# Antibody Fv variants against MMS19

The target was the nucleotide excision repair protein MMS19 from leotiomyceta, possibly a single domain of it. Its modelled binding site was mostly helical and combined hydrophobic, polar and charged side chains.

Target sequence: MAELQDFMLVAEKDRDEAMRIAGVVASKLESKQTTLIDIVKSLGEYINDEDASIRGKAVSYLTAVIIALPDKFLSRQQIQVLTTFFCARIEDGGSITGLRTLHGMERFDKSMAQDTFRA

Starting Fv: VH: QVQLQQSGPRLVRPSQTLSLTCAISGDKINYYFLFWSWIRQSPSRGLEWLGRTYYSGRWRNDYAVSVKSRITVNPDTSRNQFTLQLNSVTPEDTALYYCARGVGIGFDYAFDYWGQGTLVTVSS VL: QSALTQPASVSGSPGQSITISCTGTSSDVLEDNPVSWYQQHPDKAPKVLLYDDSRRASGVSSRFSGSKSGNTASLTISGLQAEDQADYHCSSALSPNYIVFGGGTKLTVL

Predicted complex (target, then binder):
Amino acid sequence: MAELQDFMLVAEKDRDEAMRIAGVVASKLESKQTTLIDIVKSLGEYINDEDASIRGKAVSYLTAVIIALPDKFLSRQQIQVLTTFFCARIEDGGSITGLRTLHGMERFDKSMAQDTFRA
Amino acid sequence: QVQLQQSGPRLVRPSQTLSLTCAISGDKINYYFLFWSWIRQSPSRGLEWLGRTYYSGRWRNDYAVSVKSRITVNPDTSRNQFTLQLNSVTPEDTALYYCARGVGIGFDYAFDYWGQGTLVTVSS
Amino acid sequence: QSALTQPASVSGSPGQSITISCTGTSSDVLEDNPVSWYQQHPDKAPKVLLYDDSRRASGVSSRFSGSKSGNTASLTISGLQAEDQADYHCSSALSPNYIVFGGGTKLTVL
């Protein structure tokens, strides 16, 4: 996925460009030019890379895309799976991006945000 | 490139435990957003999802209500495989068993890779 | 008894279009839940054709298309070919821990 590769290149260097790239991906999700399955499949190896920097950039990419989505785009079940994922990234000592993602997800479901802090 | 290779006995006696193994190549069992399922098929029931294991910060399991009291699905990260244990089997458990990889977030799962299938007969 | 109902069999001639239906047994089951479709040839494992109601899996011919209206999903195969003779299964993930398959449809190409 070209956007993921472009995001990975600029993530540490140019935040405004990184967020623009994520916005393009969010727009493609809204217009059904891509799917969450396709995005998750493209993240596969990066999210599990042995290099914490690469994992962090992959988490940042998914975070930026989710934050750019309109309210109510994600289903409750999708929110539950994503919350579990981002909670695990916080526990892994990983990413301040994980904390920001959970905060941004509060606009989709307030009860989900409460469950996240209990985990 | 991703392959799921099944192994295990084909004949099991009633009241015993059915045990099957699914070995994964070209992928890692502990990758996020991947779900490792057992699915069986019989003439009377068609395809029937039994349960899954997956890694999301910790190992998690979901089981079909119909078998929840008898089923265990266990991951083995060091061997990159997962197992099915189905206790107290009866002839109703005779079926063709598949392992399968699910990919997704929420209800948009697609089982995009399947094992070759193992026909298990439960008979005295 | 599956929560998803499919016709037991359908048939068609080469070049024709056929449609296989998948209907939830409870009202509104499929309206909120995505549907996937699988092709299964004899003695082979199922192979995913469609997911998320209408998106084709990688390498799947554009002759396969999907739609969903209300509580009924449909798989349409256009330009029917001999190799399309197989069993077809619909599936939905009705909750994070509950996945169901339809009873399956045997397609015969005459």

The site lay mainly within two stretches of the target, Lys32 to Asn48 and Gln77 to Arg89. Binder residues are marked HC (heavy chain) or LC (light chain), and unmarked residues belong to the target. Numbering is sequential along each chain and follows no antibody scheme. Every structure and binding effect here came from a prediction model, and none was measured.

## HC Tyr32Trp

With HC Tyr32Trp, predicted affinity rose above that of the starting design, and the substitution was carried forward. In CDR-H1, the tyrosine had rested against Ile47, Phe85 and Ala88. Tryptophan kept Phe85 and Ala88 and exchanged Ile47 for Thr84. Its broader ring probably covered this largely nonpolar helix face better.

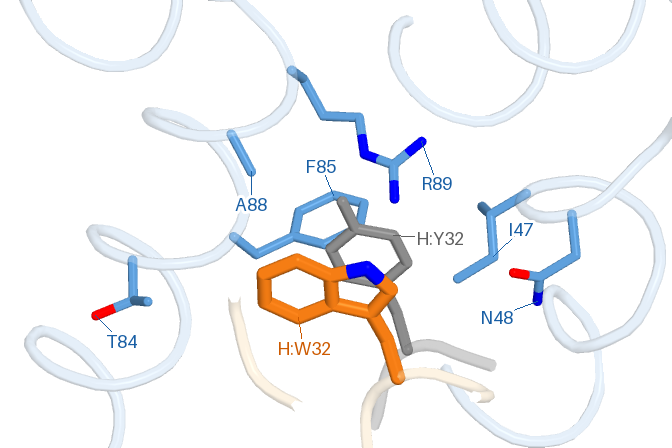
HC Tyr32Trp near Ile47, Thr84, Phe85 and Ala88, with the old side chain gray, the new one orange and target residues blue. In every panel, a dashed line is a polar contact in that particular model; only those that persist from model to model count as bonds in the text.

## HC Asp112Ala

HC Asp112Ala brought a large predicted loss against the best design so far and was dropped. This CDR-H3 aspartate had formed a salt bridge with Lys41, which alanine cannot do. The variant had no reliable placement on the target, so blaming the missing charge pair remained an inference.

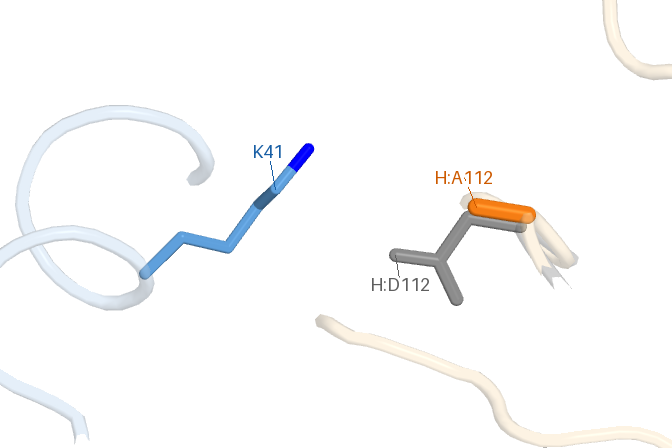
HC Asp112Ala beside target Lys41.

## HC Ser56Thr

After HC Ser56Thr, computed binding went down, and serine stayed. Both side chains only grazed Thr84 from CDR-H2, so the contacts did not explain the cost of the extra methyl group.

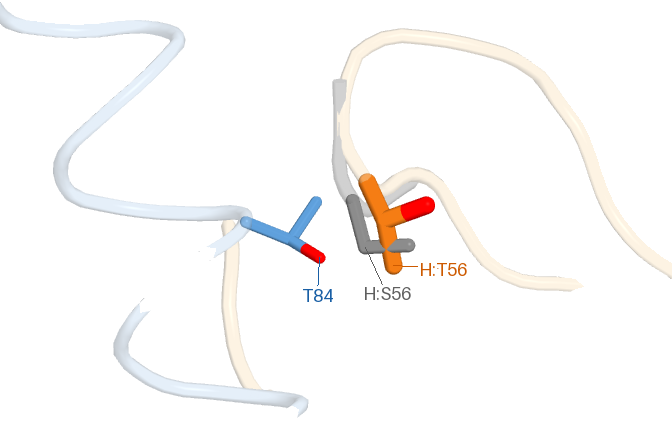
HC Ser56Thr beside target Thr84.

## HC Tyr31Lys + HC Trp32Tyr + HC Phe35Ala + LC Ala57Pro

For HC Tyr31Lys + HC Trp32Tyr + HC Phe35Ala + LC Ala57Pro, predicted affinity was far lower, and the set was discarded. No dependable pose emerged. Beforehand, HC Tyr31 had leaned on Asn48 and HC Trp32 had covered Thr84, Phe85 and Ala88, while HC Phe35 and LC Ala57 had made no consistent contact. Giving up tryptophan probably contributed, but the effects could not be separated.

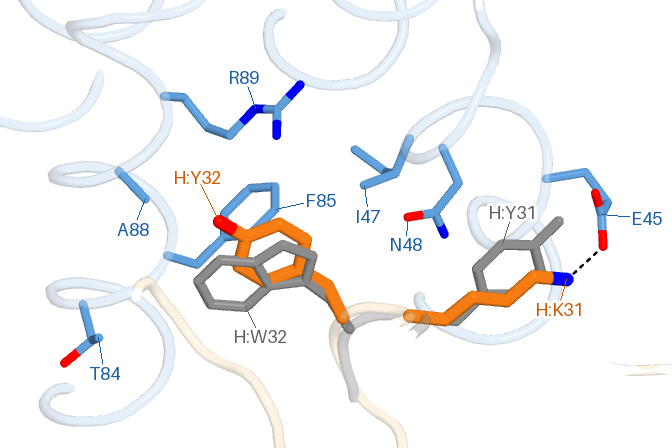
HC Trp32Tyr and HC Tyr31Lys near target Asn48, Thr84, Phe85 and Ala88.

## HC Tyr31Thr + HC Phe107Leu

HC Tyr31Thr + HC Phe107Leu gave a large predicted gain and became the best design so far. Threonine only brushed Asn48, where tyrosine had packed, and leucine in CDR-H3 kept phenylalanine's contact with Gln77. HC Val103 lost its contact with Ile37. Smaller side chains may have fitted better beside the polar Asn48 and Gln77, but the contacts offered no clear explanation, and neither substitution was tested alone.

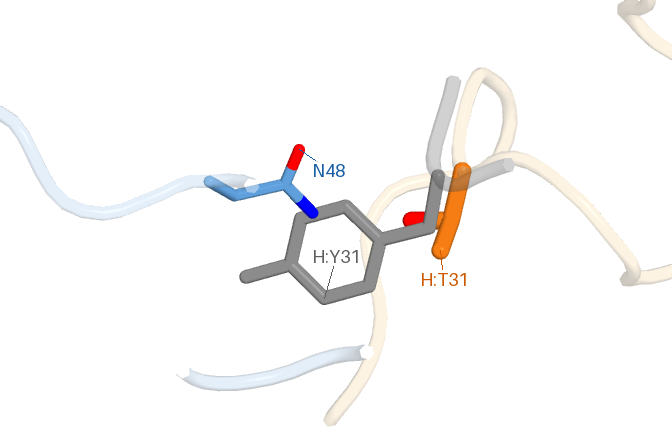
HC Tyr31Thr beside target Asn48.

## HC Gly104Lys + LC Pro96Ile

With HC Gly104Lys + LC Pro96Ile, predicted affinity fell sharply, and neither was kept. The CDR-H3 glycine had lightly touched Ile37 and Val40, while the CDR-L3 proline had no stable contact in that design. The variant could not be placed with confidence. A long, charged lysine may have crowded the hydrophobic surface, or losing proline may have altered its loop.

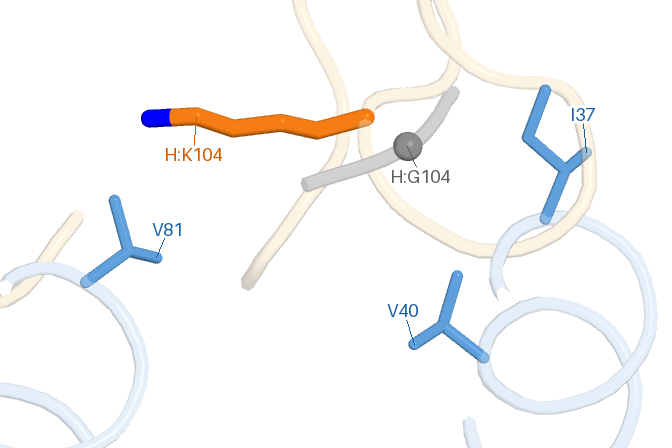
HC Gly104Lys, laid onto the earlier design's pose, near target Ile37, Val40 and Val81.

## HC Ala110Glu

HC Ala110Glu lowered predicted affinity and was not adopted in this trial. The CDR-H3 alanine had scarcely reached Ile37, whereas glutamate lay against it and formed a salt bridge with Lys41. Elsewhere, HC Val103 gained Ile37, HC Ile105 lost Leu82, and LC Tyr51 moved its packing from Asp38 to Thr35. These rearrangements, or the cost of stripping water from a carboxylate, may have outweighed the new bridge.

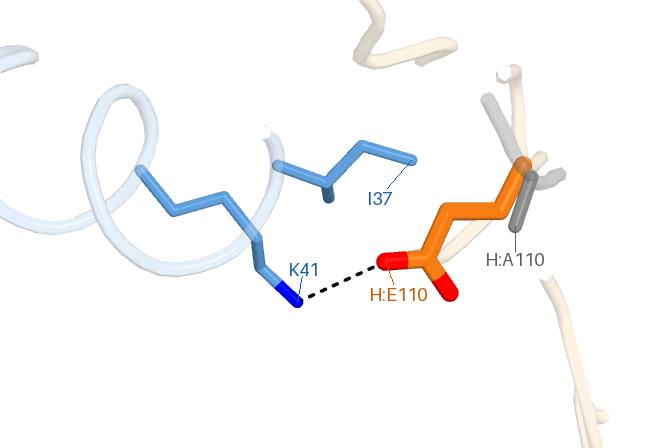
HC Ala110Glu with target Ile37 and Lys41.

## HC Arg101Tyr

HC Arg101Tyr sent computed binding far down, so arginine remained. Its positive charge had sat close to Lys41, an apparently unfavorable pairing, yet the tyrosine variant had no trustworthy pose. The arginine may have supported the shape of CDR-H3, though target contacts could not show this.

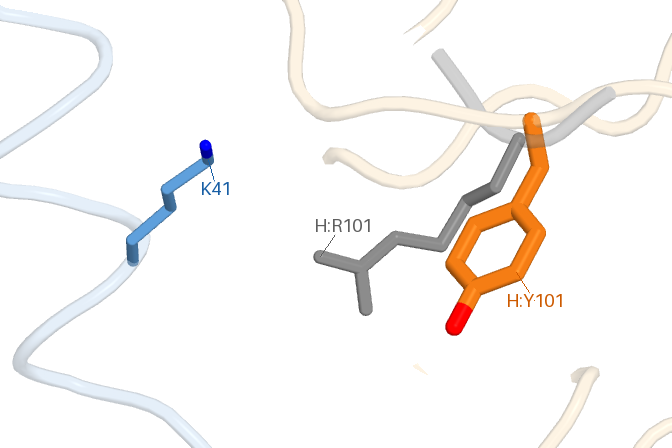
HC Arg101Tyr beside target Lys41.

## LC Tyr51Lys

LC Tyr51Lys caused a large predicted loss and was rejected. This framework tyrosine had lain against Ile37 and Asp38 and hydrogen-bonded to the latter. Lysine could in principle pair with Asp38, but the variant's placement was uncertain. A flexible cation was probably a poor replacement for the ring and its hydroxyl.

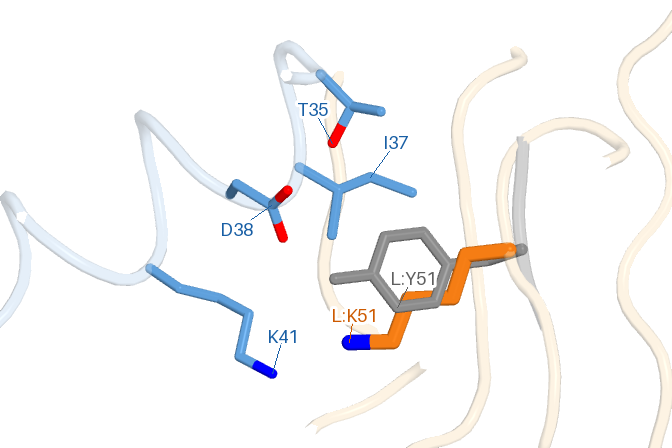
LC Tyr51Lys, laid onto the earlier design's pose, near target Thr35, Ile37, Asp38 and Lys41.

## HC Trp32Tyr + LC Arg55Lys

HC Trp32Tyr + LC Arg55Lys left predicted affinity much lower, and the pair was dropped. Tyrosine kept Phe85 and Ala88, lost Thr84, and reached Ile47 and Arg89. In CDR-L2, lysine preserved arginine's contact with Thr35 and hydrogen bond to the Gln33 backbone, but lost the Asp38 salt bridge despite having the same charge. HC Ile105 gained Leu36. The first trial suggested that tyrosine carried some of the cost, and the missing bridge may have added to it.

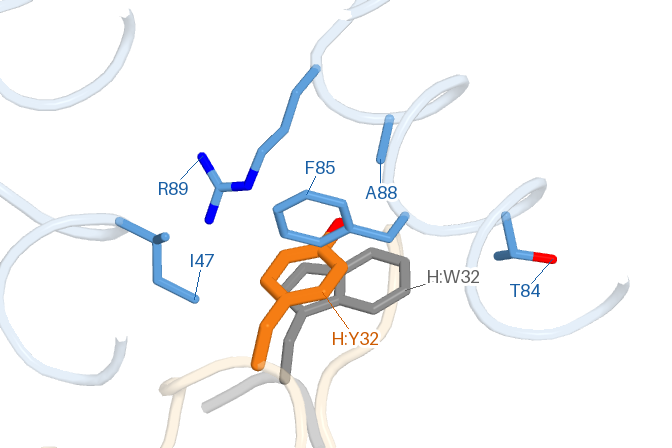
HC Trp32Tyr among target Ile47, Thr84, Phe85, Ala88 and Arg89.

## HC Trp32Tyr + HC Leu107Pro + HC Asp108Ile + HC Ala110Leu

With HC Trp32Tyr + HC Leu107Pro + HC Asp108Ile + HC Ala110Leu, computed binding went down, and none was retained. Tyrosine held Phe85 but lost Thr84 and Ala88. Proline maintained the Gln77 contact, isoleucine maintained that with Ile37, and leucine met Ile37 more fully than alanine had. HC Val103 also gained Ile37, HC Ile105 moved from Val40 and Val81 to Leu36 and Ile37, and LC Tyr51 stopped packing against Asp38. Extra hydrophobic contact around Ile37 apparently did not offset the losses.

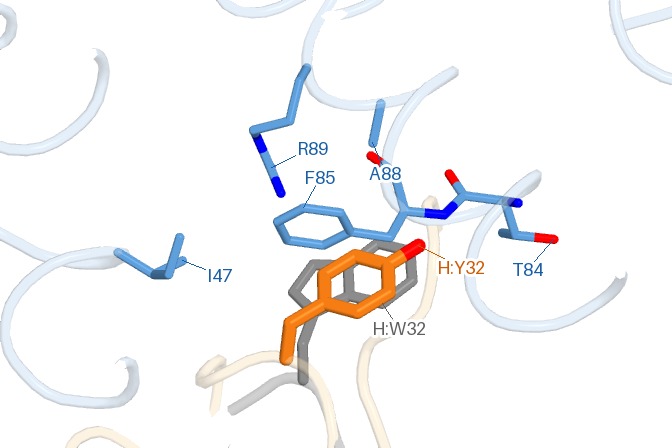
HC Trp32Tyr near target Thr84, Phe85 and Ala88.

## HC Ile105Val + HC Asp108Lys + HC Asp112Glu + LC Arg55Lys

HC Ile105Val + HC Asp108Lys + HC Asp112Glu + LC Arg55Lys made predicted affinity fall steeply and was set aside. HC Ile105 had nestled among Val40, Gln78, Val81 and Leu82, while the shorter valine reached only Leu36 and Val81. The other substituted positions lost consistent contact, including the salt bridges to Lys41 and Asp38. The pose shifted and HC Leu107 left Gln77, so no single cause could be identified.

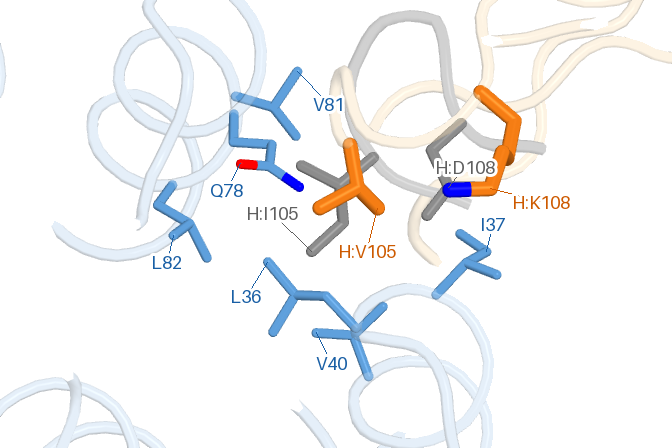
HC Ile105Val and HC Asp108Lys near target Leu36, Ile37, Val40, Gln78, Val81 and Leu82.

## HC Gly104Ala + HC Ala110Glu + LC Asp52Phe + LC Arg55Gln

For HC Gly104Ala + HC Ala110Glu + LC Asp52Phe + LC Arg55Gln, predicted affinity was higher, and the whole set was carried forward. HC Ala104 grazed Ile37 but no longer Val40, and HC Glu110 again met Ile37 and bridged to Lys41. LC Phe52 gave up aspartate's Thr35 contact, while LC Gln55 kept Thr35 without arginine's bonds to Gln33 and Asp38.

Nearby, HC Val103 gained Ile37, HC Ile105 traded Val40 for Leu36 and Ile37, and LC Tyr51 lost its packing against Asp38. Because HC Ala110Glu alone had been unfavorable, the gain presumably depended on one or more of its companions.

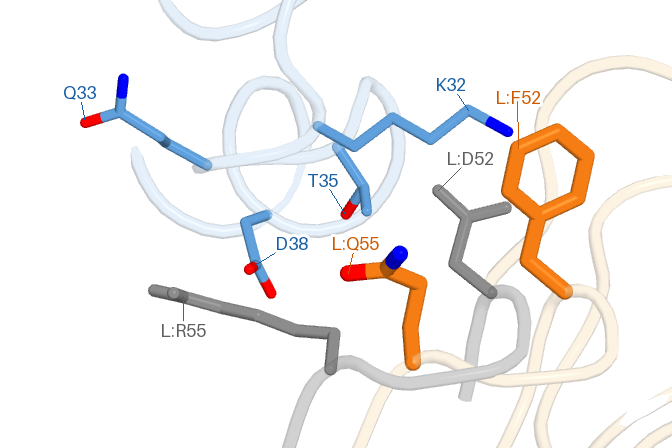
LC Arg55Gln and LC Asp52Phe near target Lys32, Gln33, Thr35 and Asp38.

## HC Trp32Tyr + HC Glu110Tyr

HC Trp32Tyr + HC Glu110Tyr produced a large predicted loss and was not kept. HC Tyr32 retained Phe85 but swapped Thr84 and Ala88 for Ile47 and Arg89. HC Tyr110 stayed against Ile37 and offered Lys41 a hydrogen bond in place of a salt bridge. HC Lys28 lost Asn48, HC Phe33 lost Val81, and LC Tyr51 lost a hydrogen bond to Thr35. Both the smaller ring and the missing charge could have contributed.

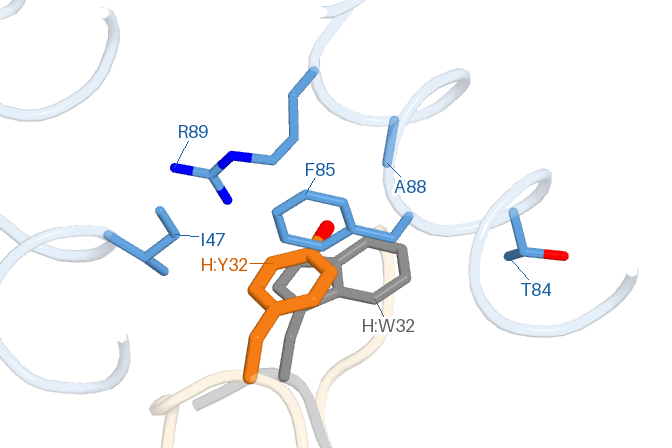
HC Trp32Tyr with target Ile47, Thr84, Phe85, Ala88 and Arg89.

## HC Asp112Thr

After HC Asp112Thr, computed binding went down sharply, and aspartate was retained. Threonine only skimmed Lys41, where aspartate had formed a salt bridge. HC Lys28 lost Asn48, and HC Arg101 was no longer near Lys41. Together with the alanine result, this suggested that the carboxylate mattered even with HC Glu110 present.

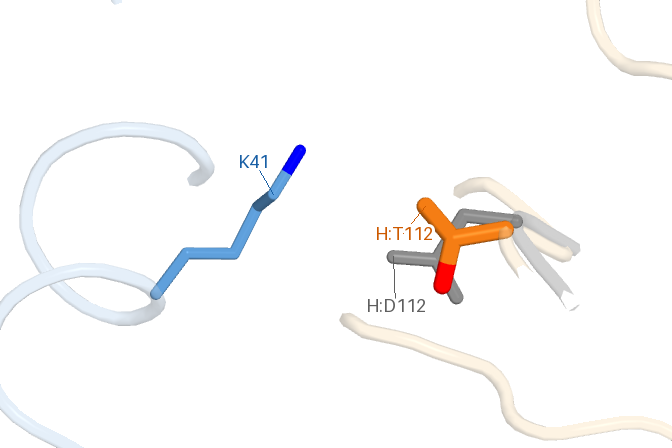
HC Asp112Thr beside target Lys41.

## The resulting design

The overall best design carried HC Tyr31Thr + HC Tyr32Trp + HC Gly104Ala + HC Phe107Leu + HC Ala110Glu + LC Asp52Phe + LC Arg55Gln. Its predicted affinity was far higher than the starting design's, and its interface was modelled with confidence.

Final Fv: VH: QVQLQQSGPRLVRPSQTLSLTCAISGDKINTWFLFWSWIRQSPSRGLEWLGRTYYSGRWRNDYAVSVKSRITVNPDTSRNQFTLQLNSVTPEDTALYYCARGVAIGLDYEFDYWGQGTLVTVSS VL: QSALTQPASVSGSPGQSITISCTGTSSDVLEDNPVSWYQQHPDKAPKVLLYFDSQRASGVSSRFSGSKSGNTASLTISGLQAEDQADYHCSSALSPNYIVFGGGTKLTVL

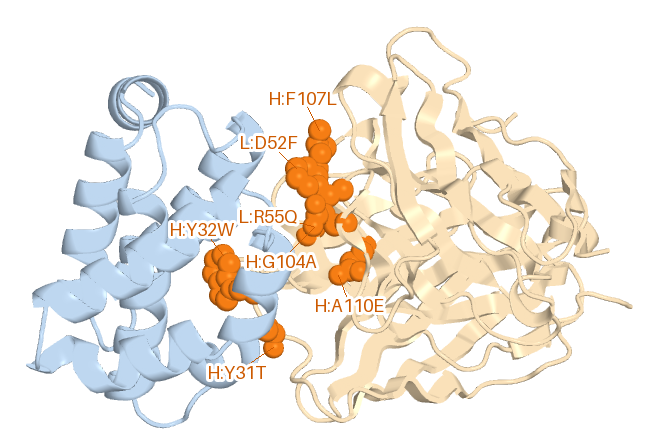
The whole final complex, with the target pale blue, the binder pale orange and side chains that differ from the start as orange spheres.

## What the predictions favored

The predictions favored hydrophobic coverage of the helices, with HC Trp32 over Thr84, Phe85 and Ala88. HC Phe33 lay against Val40, Val81, Leu82 and Phe85, and HC Ile105 against Leu36, Ile37, Gln78 and Leu82, although neither was varied alone. Two anchors were supported by single substitutions: acidic HC Asp112 paired with Lys41, and aromatic LC Tyr51 covered Ile37 while hydrogen-bonding to Thr35 and Asp38.

Smaller side chains, HC Thr31 at Asn48 and HC Leu107 at Gln77, were favored as a pair. A further acid near Lys41, HC Glu110, was favored only in combination.

The predictions argued against tyrosine at HC 32 or HC 101, neutral residues at HC 112, threonine at HC 56 and lysine at LC 51. Lysines at HC 31, HC 104, HC 108 and LC 55 also accompanied large predicted losses, though always alongside other substitutions.